# Fitting a minibinder to an SseB N-terminal domain

A phenylalanine near the start of the target chain stands out at this site, nestled between a strand and a helix of an 85-residue minibinder. The target is an SseB protein N-terminal domain-containing protein from Eubacteriales.

Target sequence: MFKDLFKKKEVVDNNINFDVLVEKVKKMPFKEGQNFLWKETFSLDKWNFITKPVMDINDPRPFIGEVEGKGWMYVFTDGPHARKFGEAQRLVNADGSINTIAMEPAKAVEWLCKWEESGVYGIMFNAGEFCWFAPIANLKPIMEYLNGGNA

Starting binder: SIELQVNFTIPVIHDGKVFPVNVDVTLDQMEEVMEEMKKEGVVTDEELELMRRFKAGEELSDEERRRLYATMRRALERLAREYFQ

Folding the sequences together gives this model.
Amino acid sequence: MFKDLFKKKEVVDNNINFDVLVEKVKKMPFKEGQNFLWKETFSLDKWNFITKPVMDINDPRPFIGEVEGKGWMYVFTDGPHARKFGEAQRLVNADGSINTIAMEPAKAVEWLCKWEESGVYGIMFNAGEFCWFAPIANLKPIMEYLNGGNA
Amino acid sequence: SIELQVNFTIPVIHDGKVFPVNVDVTLDQMEEVMEEMKKEGVVTDEELELMRRFKAGEELSDEERRRLYATMRRALERLAREYFQ
Repeated sequence: MFKDLFKKKEVVDNNINFDVLVEKVKKMPFKEGQNFLWKETFSLDKWNFITKPVMDINDPRPFIGEVEGKGWMYVFTDGPHARKFGEAQRLVNADGSINTIAMEPAKAVEWLCKWEESGVYGIMFNAGEFCWFAPIANLKPIMEYLNGGNA
Repeated sequence: SIELQVNFTIPVIHDGKVFPVNVDVTLDQMEEVMEEMKKEGVVTDEELELMRRFKAGEELSDEERRRLYATMRRALERLAREYFQ
């Protein structure tokens, strides 16, 4: 009945392990590595945004950091990466659990554009480790380039 | 669709060793788990009602929210033991 909650780690992690992907990317020319990384990033089922501990499910509060005067939203390829960041940044519930918002990449880009209108500059994937980032304004062009043209 | 999730690390015993299992669960999935665990006596009517109030947008007290999260963890721990038998 609830086998998917546990079984998914055994199968999906083997196919979309971004730690393994990152090791390959480090051995590539920069431009090639970035294209490969973003292609796999947009191929994810869901993007995971870490939030502050939830008080009200109608108003989940994504965690937004400030780097050099600009707002950055933190996004993760999977739960384990989000957890590591949340623990390090003390974004945990009293029991040590964390809250996230998950959505499909295309939906995430639409949602992020609304945050850009409110002043958020960019996103950073898997912060605290080998991270990659982009201005929100670049996400839709990247998605269209990867989906329509396939570089 | 936008899904609110909770991520837990659940300790699991398998072959005499303890290893951590990381689980992401939506509130809908968690309610289903809690309904099953109520049938098994792990979750009370009051605890399941906390989840339903939370999902309906009611602001829970700090104590109620702590109780809800502890219940979710307890329910997942029982479910994990059953799965990893």

That residue is target Phe6. Elsewhere, the binder's first strand pairs with the target strand spanning Ile98 to Met103. All structures and outcomes here are computed, not measured. Each round mutates the running best, and only improvements carry forward.

## Round 1: p.Leu76Gln

Q: Does p.Leu76Gln make the binder bind better?

A: No, it is predicted to bind worse. In the binder's third helix, Leu76 only grazes target Leu5 and Phe6, and glutamine finds no steady partner. Binder Val23 and Glu32 also lose target Phe6 and Phe2, respectively, suggesting that leucine supports the surrounding packing.

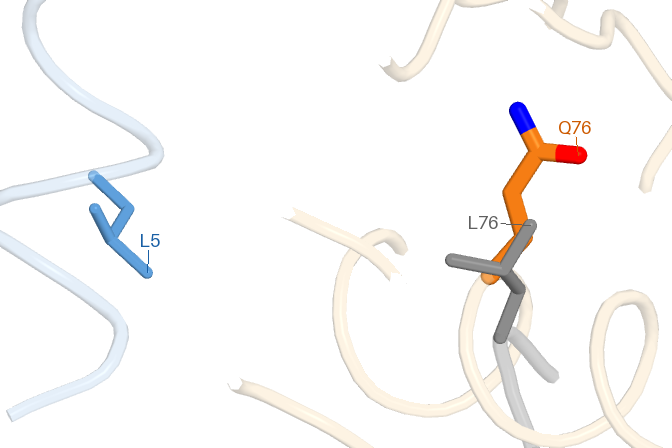
The p.Leu76Gln site near target Leu5, with the old side chain gray, the new one orange and the target residue blue. Here and below, any dashes link polar atoms that lie close in one sampled model; some don't hold up in repeat predictions, and the text doesn't count them.

## Round 2: p.Gln5Asn/p.Val6Arg

Q: Does the binder hold the target better with p.Gln5Asn/p.Val6Arg?

A: No, predicted binding is far worse. On the binder's first strand, the shorter Asn5 keeps its backbone pairing but loses side-chain hydrogen bonds to target Asn48 and Thr100. Arg6 engages target Asp95, Ser97 and Asn99, while binder Arg73 loses its salt bridge to Asp95 and binder Tyr69 its bond to Asn99. The new arginine may compete for partners, though neither mutation is tested alone.

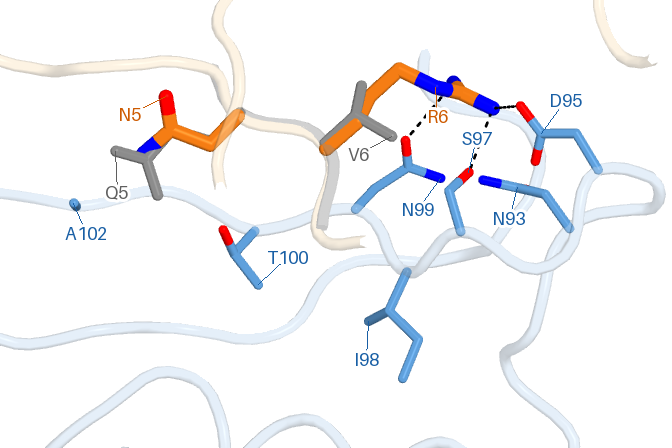
The p.Gln5Asn/p.Val6Arg sites with target Asp95, Ser97, Asn99 and Thr100.

## Round 3: p.Leu4Phe/p.Phe54Met

Q: Does p.Leu4Phe/p.Phe54Met leave affinity unchanged?

A: No, predicted affinity increases, and both mutations carry forward. On the binder's first strand, Phe4 keeps leucine's contacts with target Ile57 and Pro60 and adds Met55 and Ile101. In the second helix, binder position 54 trades target Ile57 for Met55. The ring plausibly fills this hydrophobic pocket better, but this round cannot divide the credit.

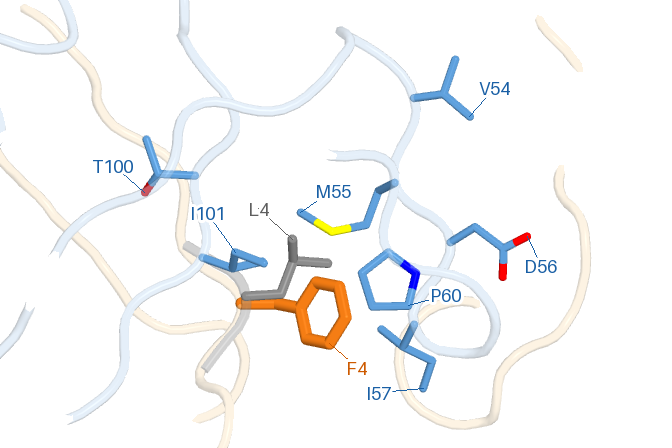
The p.Leu4Phe site among target Met55, Ile57, Pro60 and Ile101.

## Round 4: p.Asn7Tyr

Q: Suppose we swap in p.Asn7Tyr. Is that an upgrade?

A: No, it is a large predicted downgrade. Binder Asn7, on the first strand, hydrogen-bonds to target Arg83. Tyrosine instead rests against target Gly79, Arg83 and Ile98, and binder Gln5 loses its side-chain bonds. Backbone pairing survives, but the ring may be too bulky here.

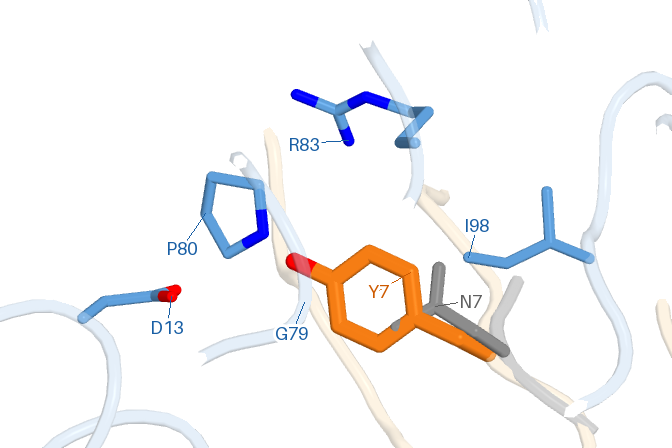
The p.Asn7Tyr site beside target Gly79, Arg83 and Ile98.

## Round 5: p.Asp24Glu/p.Glu32Gln

Q: Is p.Asp24Glu/p.Glu32Gln likely to gain or lose affinity?

A: It is expected to lose affinity. Binder position 24, on the second strand, still only skims the target, and position 32, in the first helix, still meets target Phe2. However, binder Asn7 and Thr9 lose their hydrogen bonds to target Arg83, so the cost may be indirect.

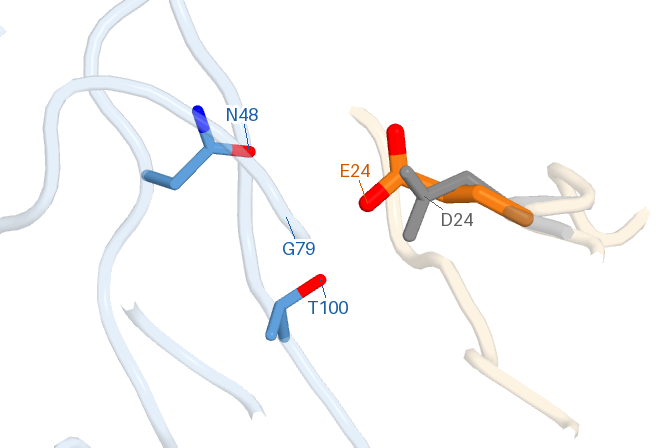
The p.Asp24Glu site with target Asn48, Gly79 and Thr100.

## Round 6: p.Glu59Leu

Q: Does p.Glu59Leu improve binding?

A: Yes, predicted binding goes up, and Leu59 joins the running best. In a binder loop, Glu59 has no lasting target contact, whereas leucine leans on target Asp56. Added packing and the removal of a negative charge near that aspartate may outweigh a lost backbone hydrogen bond from binder Gly57 to target Asn58.

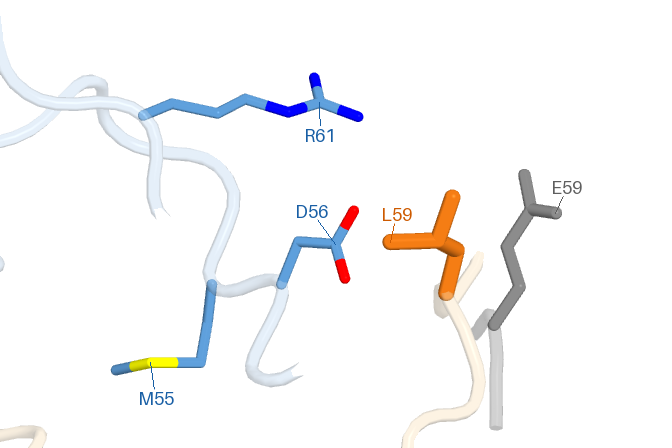
The p.Glu59Leu site near target Met55, Asp56 and Arg61.

## Round 7: p.Gln5Arg/p.Phe84Tyr

Q: Does the binder bind better with p.Gln5Arg/p.Phe84Tyr?

A: No, modelled binding is worse. Binder Arg5 keeps the backbone pairing but gives up glutamine's side-chain bonds to target Asn48 and Thr100. In the binder's third helix, Tyr84 touches target Phe6 just as phenylalanine does. Either the lost bonds or the added hydroxyl could be responsible.

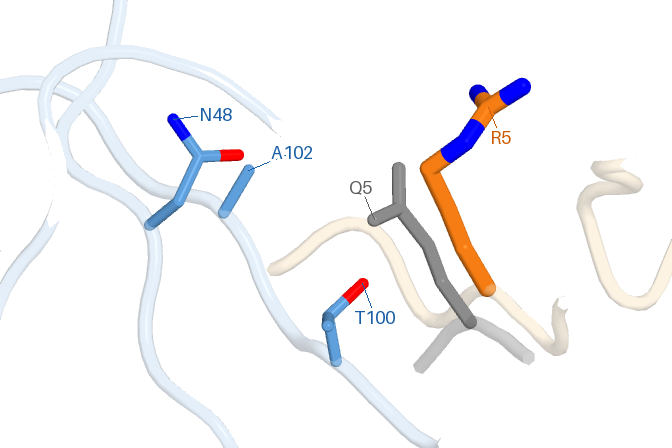
The p.Gln5Arg site with target Asn48, Thr100 and Ala102.

## Round 8: p.Phe4Leu

Q: Does p.Phe4Leu leave affinity intact?

A: No, predicted affinity drops. Binder Leu4 still reaches target Met55, Ile57 and Pro60, but misses Ile101, which binder Ile2 also loses. Because binder Met54 stays in place, this reversal isolates a benefit of Phe4, probably its fuller reach across the pocket.

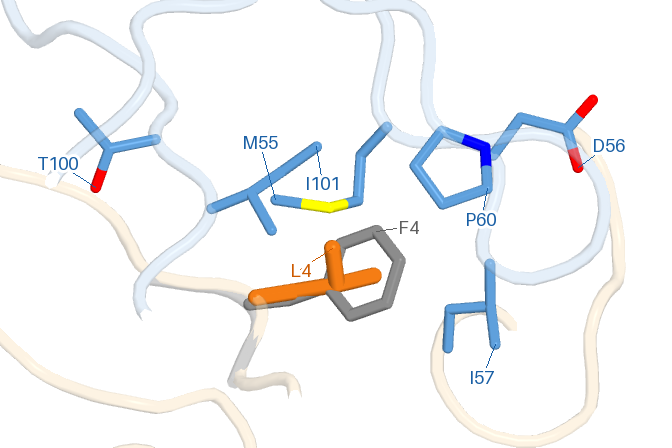
The p.Phe4Leu site among target Met55, Ile57, Pro60 and Ile101.

## Round 9: p.Phe4His

Q: Would swapping in p.Phe4His be an upgrade?

A: No, the prediction is more of a wash, so the binder keeps Phe4. Histidine contacts the same target residues: Met55, Ile57, Pro60 and Ile101. Binder Gln5 also gains a hydrogen bond to target Lys46. A flat ring seems to suit this pocket even when it is more polar.

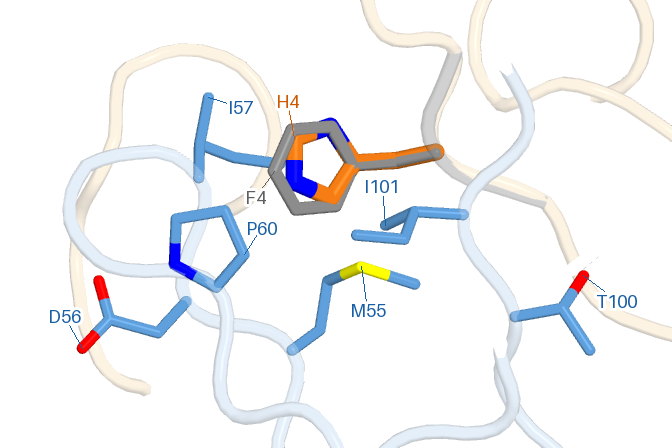
The p.Phe4His site among target Met55, Ile57, Pro60 and Ile101.

## Round 10: p.Val21Ile

Q: Should p.Val21Ile gain or lose affinity?

A: Likely neither; predicted affinity holds, and Val21 stays. On the binder's second strand, valine brushes target Phe6 and the larger isoleucine sits more fully against it. That extra contact apparently adds little.

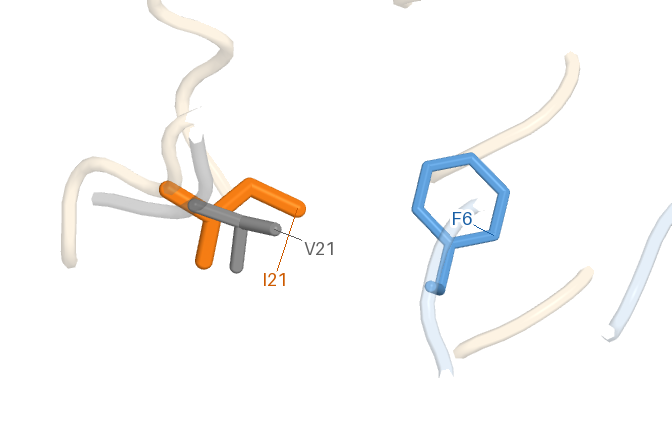
The p.Val21Ile site beside target Phe6.

## Round 11: p.Phe4Glu/p.Glu32Phe

Q: Does p.Phe4Glu/p.Glu32Phe strengthen binding?

A: No, predicted binding is far worse. In the running best, binder Phe4 fills the hydrophobic pocket and Glu32 meets target Phe2. The variant cannot be placed reliably, so its contacts cannot explain the result. Burying a charge at position 4 is a plausible cause, but Phe32 may contribute.

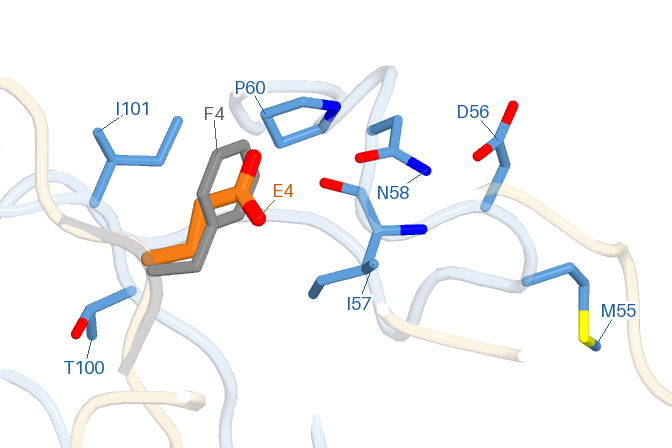
The p.Phe4Glu site with target Met55, Ile57, Pro60 and Ile101.

## Round 12: p.Glu36Asp/p.Leu79Ala

Q: Is binding better with p.Glu36Asp/p.Leu79Ala?

A: No, it is computed to be about the same, and neither is kept. Both shortened side chains, in the binder's first and third helices, still touch target Phe2. Ala79 loses target Phe6, perhaps tolerably because other binder residues cover that ring.

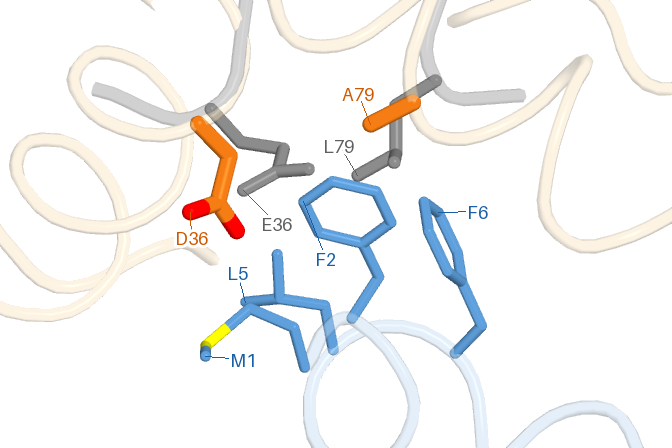
The p.Glu36Asp/p.Leu79Ala sites near target Phe2, Leu5 and Phe6.

## Round 13: p.Gln5Arg/p.Asn7Ile

Q: Does p.Gln5Arg/p.Asn7Ile leave affinity unchanged?

A: No, predicted affinity rises, and both carry forward. Binder Ile7 gives up hydrogen bonds to target Arg83 and lies against Gly79, Arg83 and Thr100. Binder Arg5 again loses glutamine's side-chain bonds, but both positions keep their backbone pairing, and binder Arg65 gains contact with target Pro53. Since Arg5 also appears in a losing pair, Ile7 is the likelier contributor, although no variant isolates it. Its branched side chain generally suits strands.

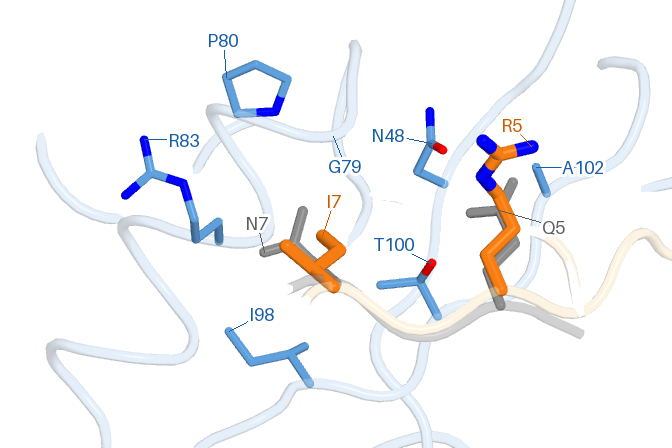
The p.Gln5Arg/p.Asn7Ile sites with target Asn48, Gly79, Arg83, Ile98 and Thr100.

## Round 14: p.Ile2Thr

Q: Suppose we introduce p.Ile2Thr. Is that an upgrade?

A: No, it is a large predicted downgrade. Just ahead of the first strand, binder Ile2 covers target Ile101 and Met103. Threonine keeps Met103 and hydrogen-bonds to target Lys107, but loses Ile101. The new bond seems a poor substitute for hydrophobic packing.

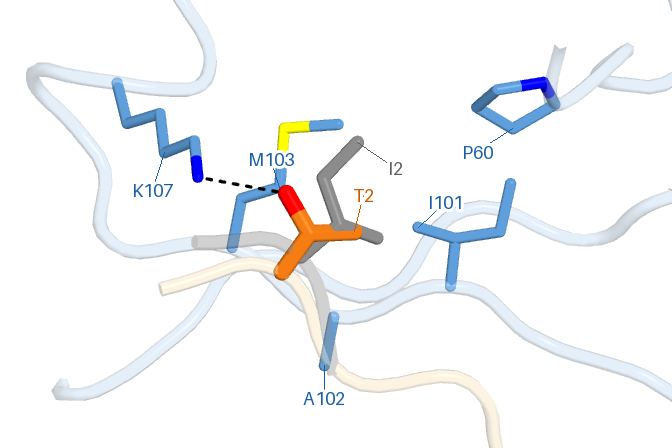
The p.Ile2Thr site beside target Ile101, Met103 and Lys107.

## Round 15: p.Phe4Gln/p.Val21Leu

Q: Is p.Phe4Gln/p.Val21Leu likely to gain or lose affinity?

A: It is predicted to lose affinity. Binder Gln4 retains target Ile57 and Ile101 but loses Met55 and Pro60, while binder Leu21 settles against target Phe6. Losing the ring is the likelier cause, given the earlier rounds, though Leu21 is not tested alone.

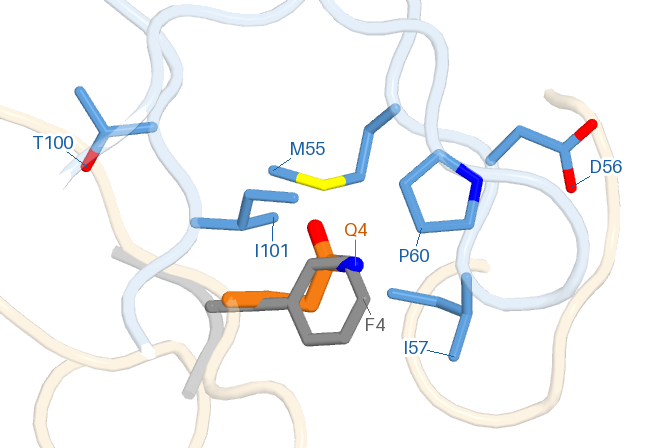
The p.Phe4Gln site among target Met55, Ile57, Pro60 and Ile101.

## Round 16: p.Arg73Lys/p.Tyr83Arg

Q: Does p.Arg73Lys/p.Tyr83Arg make the binder bind better?

A: No, predicted binding stays about the same, and neither is kept. In the binder's third helix, Lys73 only grazes target Asp95, losing arginine's salt bridge and hydrogen bond. Binder position 83 moves from target Lys3 and Phe6 to Phe2. The contacts do not explain why these losses cost so little.

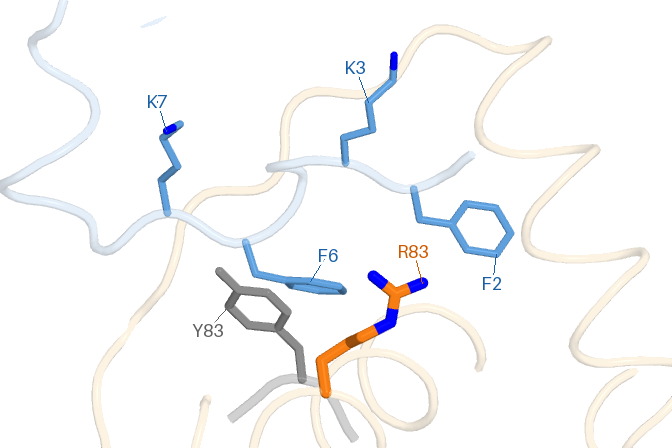
The binder's p.Tyr83Arg site near target Phe2, Lys3 and Phe6.

## The design with p.Leu4Phe/p.Gln5Arg/p.Asn7Ile/p.Phe54Met/p.Glu59Leu

The overall best combines rounds 3, 6 and 13. Its interface is confidently modelled, and it is predicted to bind far better than the start.

Final binder: SIEFRVIFTIPVIHDGKVFPVNVDVTLDQMEEVMEEMKKEGVVTDEELELMRRMKAGELLSDEERRRLYATMRRALERLAREYFQ

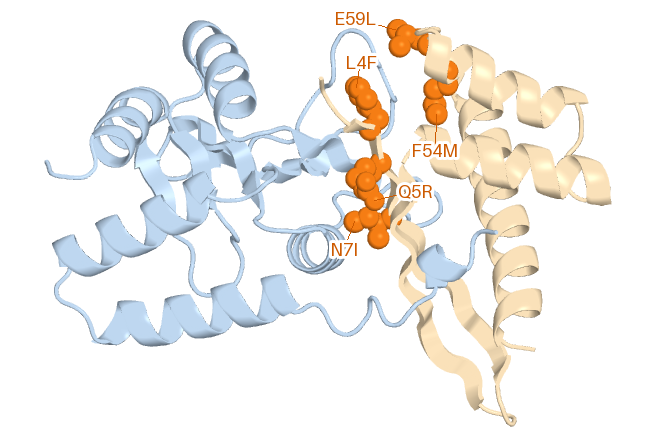
The whole final complex, with the target pale blue, the binder pale orange and side chains that differ from the start as orange spheres.

## What this target wants

The predictions favor a binder strand paired with target Ile98, Thr100 and Ala102, with well-fitted nonpolar side chains along it. Binder position 2 does better with isoleucine than threonine against target Ile101 and Met103. Position 4 favors a ring, phenylalanine or histidine, spanning target Met55, Ile57, Pro60 and Ile101. Position 7 suits isoleucine, at least alongside Arg5, and loop position 59 favors leucine over glutamate beside target Asp56.

Around target Phe2 and Phe6, the predictions tolerate several substitutions but favor keeping binder Leu76. They argue against tyrosine at position 7 and, less certainly because the mutations come in pairs, against arginine at position 6 and glutamate or glutamine at position 4.